# Substitutions in a minibinder for a predicted phage DNA Endonuclease VII

The starting design is a helical minibinder of 65 residues that cannot be placed with confidence on its target, a predicted phage DNA Endonuclease VII. All structures and effects on binding here are computed from modelled complexes, not measured.

Target sequence: MTNELPVLSPLPTINAPGADALSVLRTTEPLARKQLIKIARTSQRAITLLLWKKQGGLCPLCGKEIDIKIPREGVMDHDHDSGEVRGILHRSCNAAEGKVANAAGQWGAKATDYPSIIRWLEAMLVYLKAPGTGYMYPTHKTAEEKHAASLYKRRQQSAKRKAQGPTKVRSMKPKVSE

Starting binder sequence: MEELLERILDENVRRRARQRERDAREAARNGGRPSRAARAHARAFERRNDFLYDQMMYYFVILAQ

Every substitution is in the binder, and each variant is built on and compared with the best design so far.

## Round 1: N to D at position 49

The variant with N to D at position 49 is predicted to bind the target far better. The binder now takes a defined position, with D49, on its second helix, resting against target T42 and S43 and hydrogen bonding to both, including the S43 backbone. A carboxylate probably suits these hydrogen-bond donors better than a neutral amide does. D49 is carried forward.

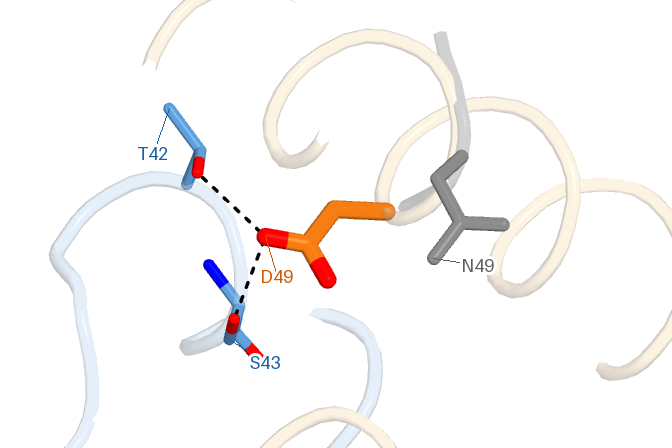
N (gray) to D (orange) at position 49, beside target T42 and S43 (blue), with the old binder laid onto the new pose. Throughout, dashed lines are the polar contacts of just the one model drawn; the discussion ignores those that don't recur across predictions.

## Round 2: M to Y at position 56, F to D at position 60

With Y56 and D60, predicted affinity falls sharply. Binder M56 normally lies against target A46, L49 and L50, and binder F60 against target L50 and K53, but the variant has no reliable placement. A bulkier ring, a charge on this largely nonpolar surface, or both could be responsible.

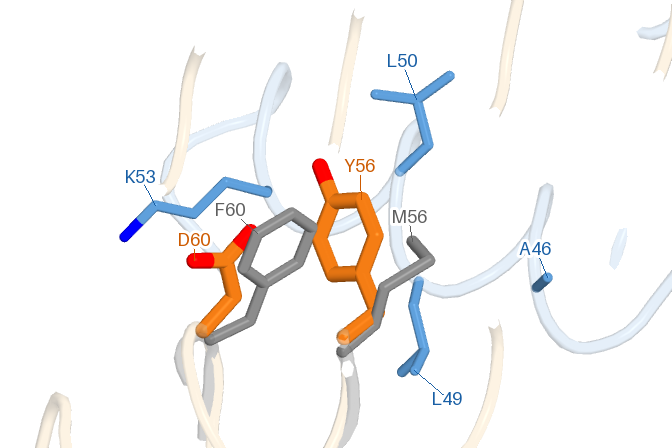
M to Y at position 56 and F to D at position 60, with target A46, L49, L50 and K53.

## Round 3: V to M at position 13

The model suggests that V to M at position 13 leaves affinity lower than before. On the binder's first helix, V13 meets target I47. Methionine also reaches target I37, but the pose shifts, so the longer side chain may gain its contact at the expense of the overall fit.

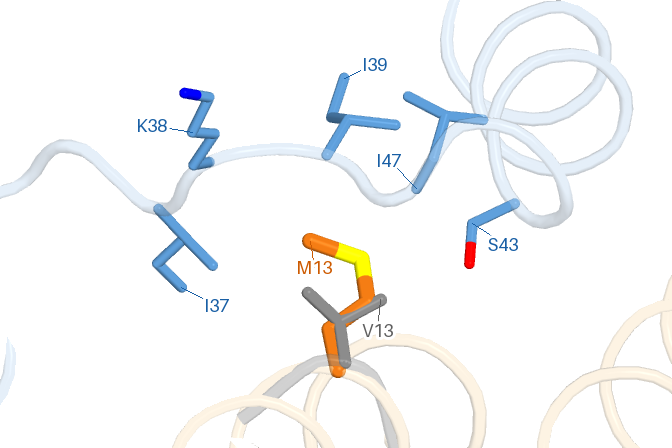
V to M at position 13, with target I37, I39 and I47 and the old binder laid onto the new pose.

## Round 4: E to F at position 6, R to L at position 20

This variant is predicted to bind worse. Binder F6 keeps the contact with target L50 and leans on target K53 and K54, but cannot form the glutamate's salt bridge to K54. Binder L20 gives up the arginine's contact with target A40.

Elsewhere, binder E2 still touches target K53 but loses its salt bridge, binder D49 loses its backbone hydrogen bond to target S43, and binder F60 leaves target L50. Lost charge pairing is a plausible cause, though neither substitution is tested alone.

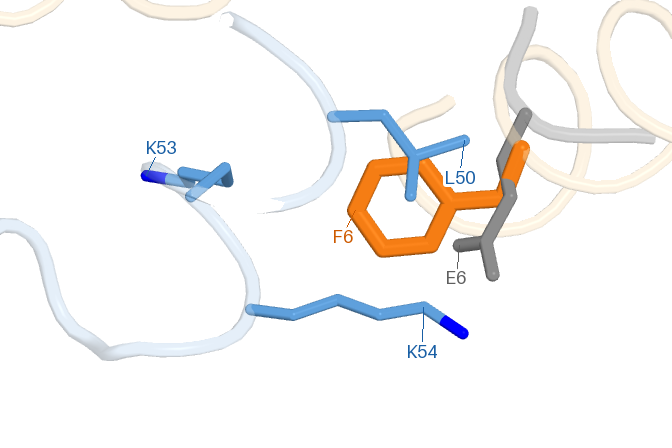
E to F at position 6, with target L50, K53 and K54.

## Round 5: R to M at position 20

With R to M at position 20, computed affinity is maintained. The arginine, on the binder's first helix, rests on target A40, which methionine only grazes. That contact seems to matter little in this design. The best design so far keeps R20.

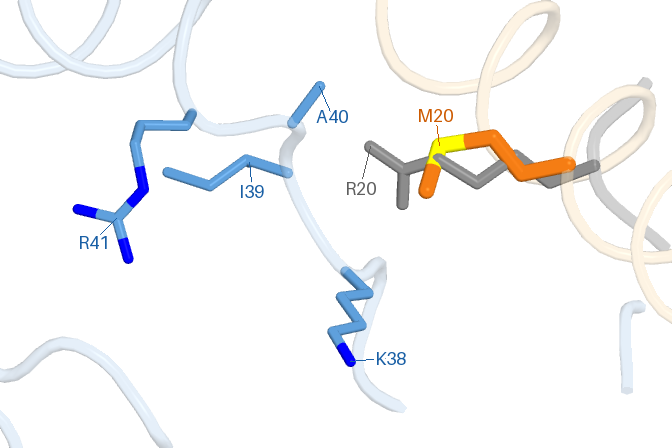
R to M at position 20, with target K38, I39, A40 and R41.

## Round 6: L to G at position 9

The model suggests that L to G at position 9 leaves affinity far lower. Binder L9 fits against target A46, I47 and L50, and without it the placement becomes uncertain. Glycine removes the nonpolar side chain and tends to destabilize helices, and both effects may contribute.

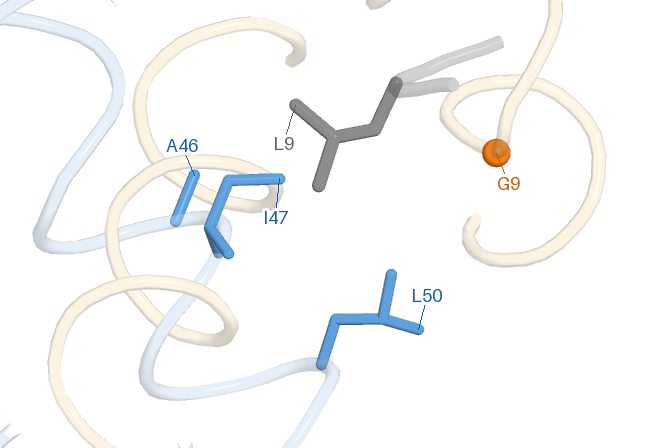
L to G at position 9, laid onto the earlier pose, with target A46, I47 and L50.

## Round 7: D to Q at position 49, V to T at position 61

This variant is expected to bind far worse. Beforehand, binder D49 hydrogen bonds to target T42 and S43, while binder V61 nestles among target W52, I68 and K69. Afterwards, no dependable pose emerges. Glutamine removes the charge introduced in round 1 and threonine makes a nonpolar side chain polar, so either could account for the loss.

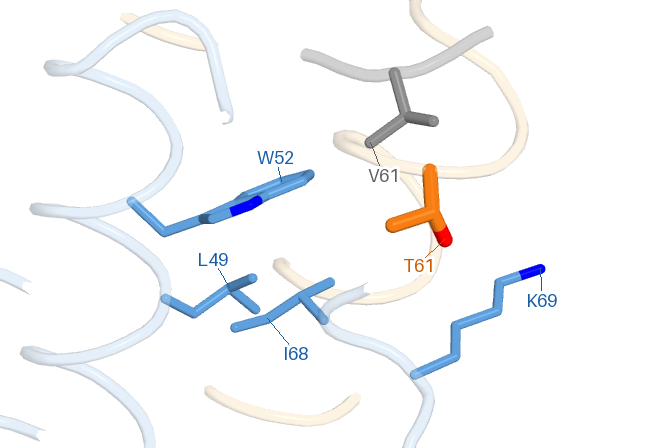
V to T at position 61, with target L49, W52, I68 and K69.

## Round 8: V to Y at position 61

With V to Y at position 61, predicted affinity drops steeply. Tyrosine retains the contacts with target W52, I68 and K69 and adds a hydrogen bond to target D67, so the contacts do not explain the result. The ring may simply be too large for the site.

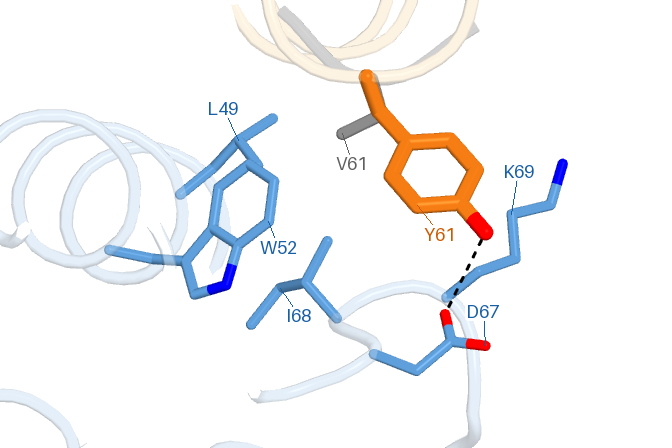
V to Y at position 61, with target W52, D67, I68 and K69.

## Round 9: E to W at position 2, A to W at position 64

The model suggests that these tryptophans leave affinity far lower. Binder E2 forms a salt bridge with target K53, which binder A64 just brushes, whereas neither tryptophan finds a lasting partner. Binder F60 also loses target L50. The added bulk apparently offers nothing to replace the lost interactions.

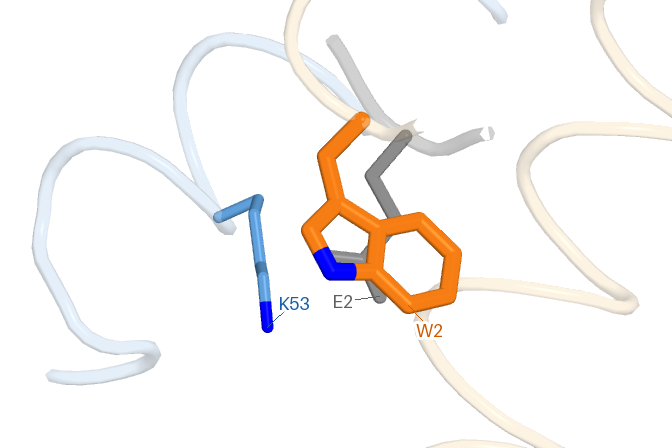
E to W at position 2, with target K53.

## Round 10: Y to E at position 53

The variant with Y to E at position 53 is predicted to bind worse. The tyrosine spans target R45, A46 and L49, while glutamate reaches only R45. Binder D50 also loses its salt bridge to that arginine. Reduced nonpolar coverage and competition between neighbouring acids are both possible reasons.

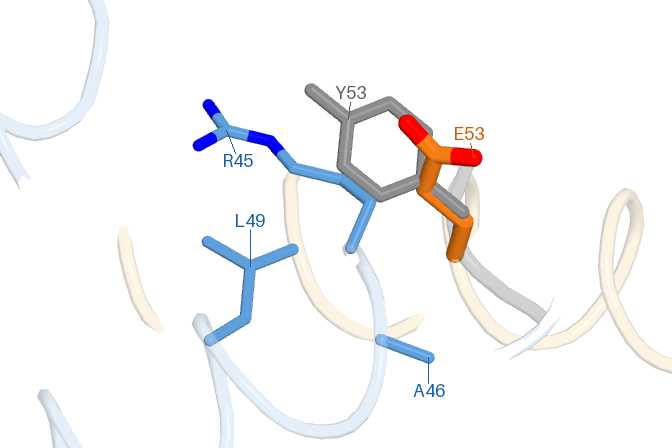
Y to E at position 53, with target R45, A46 and L49.

## Round 11: I to M at position 8, E to A at position 46

With M8 and A46 in the binder, predicted affinity increases. Position 8 has no consistent target contact before or after, and position 46 touches target T42 as either residue. The contacts leave the gain unexplained, and neither substitution can be credited alone. Both are carried forward with D49.

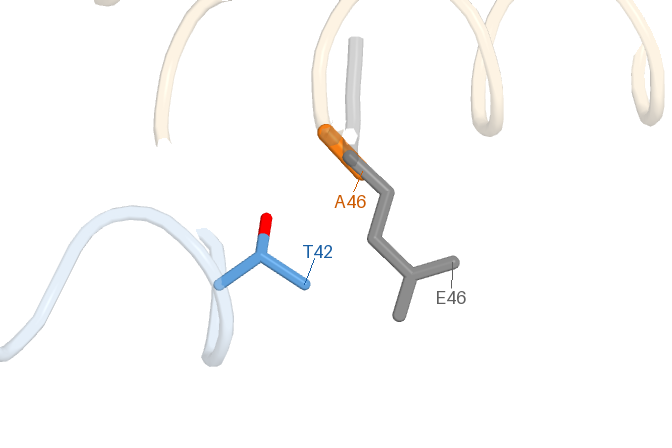
E to A at position 46, with target T42.

## Round 12: R to G at position 20, F to E at position 60

The model suggests that this pair leaves affinity far lower. In the best design so far, R20 only skims target K38, I39 and A40, and glycine holds no contact. Binder E60 keeps the phenylalanine's contact with target K53, adds a salt bridge to it and touches target W52.

However, binder M56 loses target A46, and binder V61 loses target W52 and I68. The new salt bridge seems unable to offset the disturbed packing, the flexibility of glycine, or both.

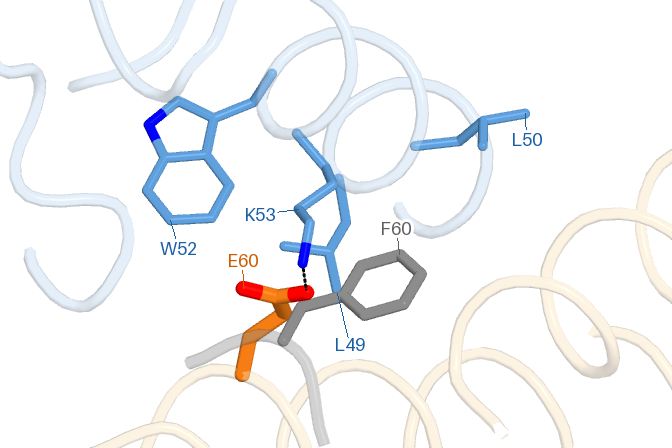
F to E at position 60, with target L49, L50, W52 and K53.

## Round 13: M to V at position 57

The variant with M to V at position 57 is predicted to bind about as well. Either side chain meets target L49, and binder F60 now touches it too, so the leucine apparently stays covered. The best design so far retains M57.

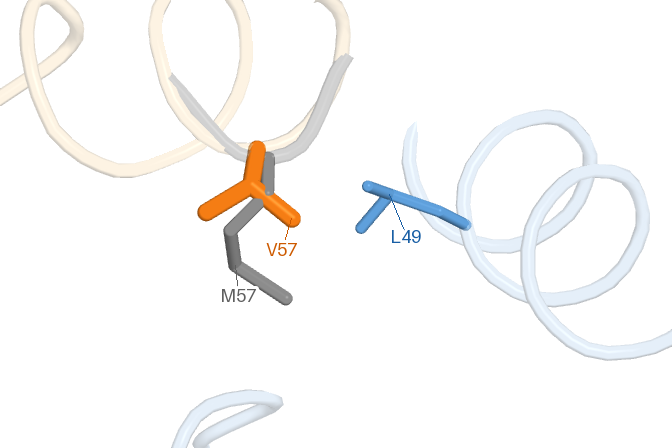
M to V at position 57, with target L49 and the old binder laid onto the new pose.

## Round 14: Y to E at position 53

With Y to E at position 53, now alongside binder M8 and A46, computed affinity decreases. This time glutamate forms a salt bridge with target R45, but binder D50 again loses its own, and the ring's contacts with target A46 and L49 vanish. Exchanging one salt bridge for another probably leaves the lost packing uncompensated.

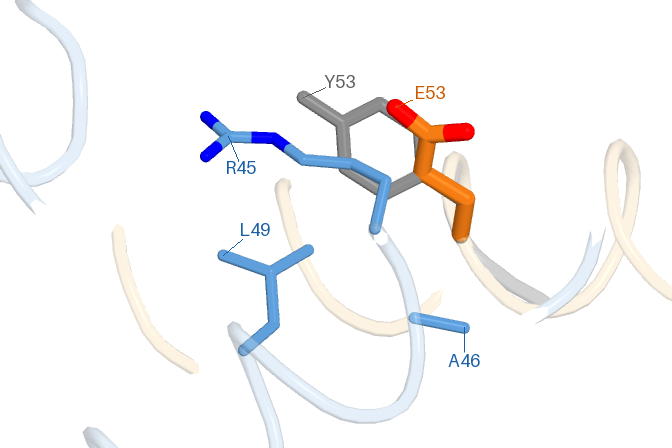
Y to E at position 53, with target R45, A46 and L49 and the old binder laid onto the new pose.

## Round 15: R to V at position 20, F to A at position 60

The model suggests that these substitutions leave affinity far lower. Beforehand, binder R20 lightly touches the target loop from K38 to A40, and binder F60 lies against target K53. The variant cannot be placed reliably. Losing the ring is a plausible cause, consistent with rounds 2 and 12, but position 60 changes alone in none of these rounds.

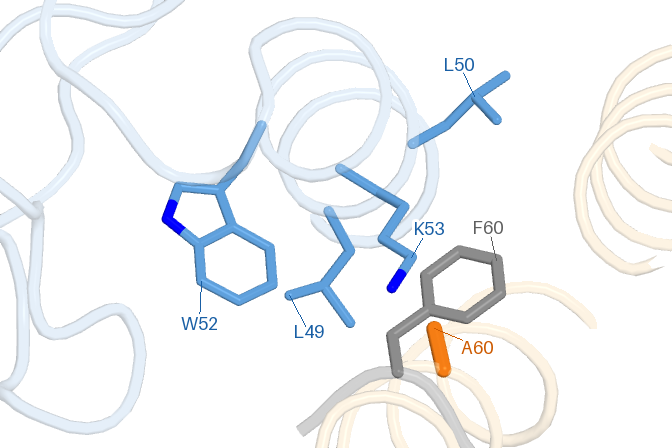
F to A at position 60, laid onto the earlier pose, with target L49, L50, W52 and K53.

## Round 16: R to S at position 16

The variant with R to S at position 16 is predicted to bind better. The arginine, on the binder's first helix, contacts target A40 and hydrogen bonds to target T42. Serine hardly reaches A40, yet binder V13 gains a contact with target I39. The smaller residue may let the helix settle more comfortably against the target loop. S16 is carried forward.

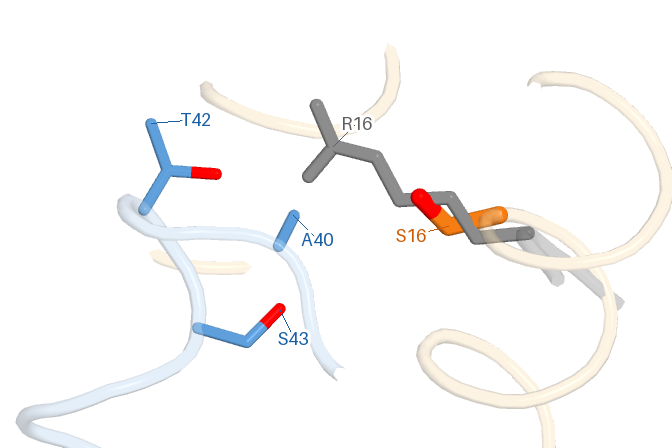
R to S at position 16, with target A40, T42 and S43.

## Round 17: E to D at position 2, V to I at position 61

With D2 and I61, predicted affinity is maintained. Aspartate preserves the salt bridge to target K53, isoleucine preserves the contacts with target W52, I68 and K69, and binder F60 picks up target L49. Similar side chains appear to do similar jobs here. The best design so far keeps E2 and V61.

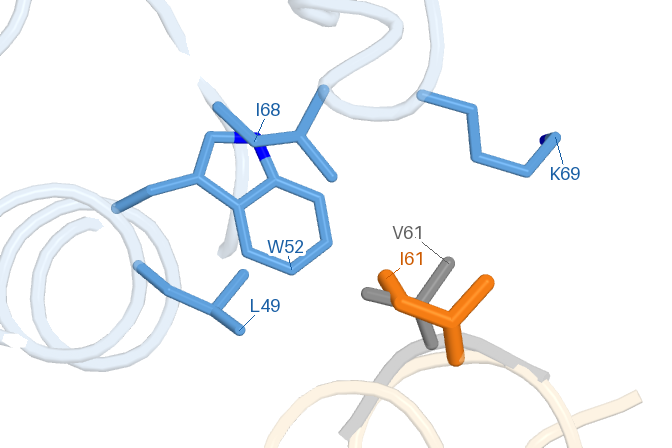
V to I at position 61, with target L49, W52, I68 and K69.

## Round 18: R to M at position 20

The model suggests that R to M at position 20 now leaves affinity far lower. Here binder R20 rests on target A40 and hydrogen bonds to the backbone of target K38. Methionine's side chain cannot donate that bond, and the pose becomes uncertain.

The same substitution makes little difference in round 5, where the bond is absent. The intervening changes, perhaps S16 one helical turn away, seem to make the binder depend on R20.

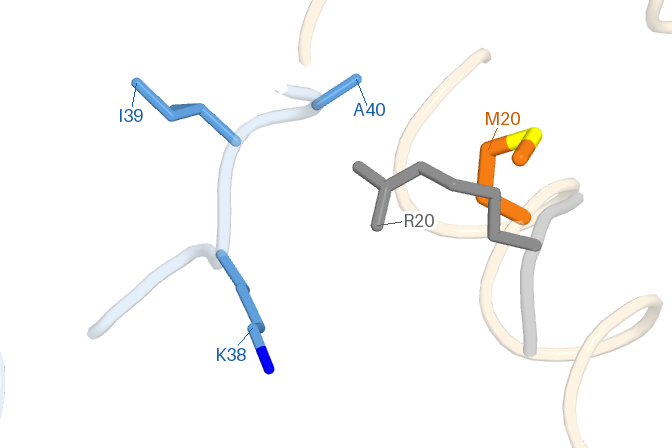
R to M at position 20, laid onto the earlier pose, with target K38, I39 and A40.

## The final design

The best design overall comes from round 16. It combines I to M at position 8, R to S at position 16, E to A at position 46 and N to D at position 49. Its interface is confidently modelled, and it is predicted to bind far better than the starting design.

Final binder sequence: MEELLERMLDENVRRSARQRERDAREAARNGGRPSRAARAHARAFARRDDFLYDQMMYYFVILAQ

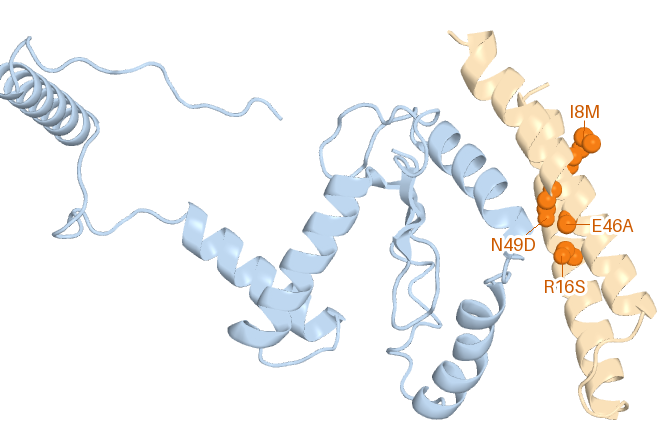
The final complex, with the target pale blue, the binder pale orange and side chains that differ from the start as orange spheres.

## What this target wants from a binder

The predictions favor aspartate at binder position 49, hydrogen bonding to target T42 and S43, beside a largely nonpolar face. Binder L9, V13, Y53, M56, M57 and F60 together cover target A46, I47, L49 and L50. Single substitutions support leucine at 9, valine at 13 and tyrosine at 53, while 57 accepts methionine or valine. Support for M56 and F60 comes only from paired changes. Position 61 suits valine or isoleucine against target W52, I68 and K69.

Around this face, the favored design pairs acids at binder positions 2, 6 and 50 with target K53, K54 and R45, respectively. Near the target loop from K38 to A40, the predictions prefer a small serine at 16 together with arginine at 20. Binder M8 and A46 are favored as a pair.

The predictions argue against glycine at 9, methionine at 13, glutamate at 53 and tyrosine at 61. They also caution against trading established packing for a new salt bridge, or assuming that a substitution tolerated in one design stays harmless after other positions change.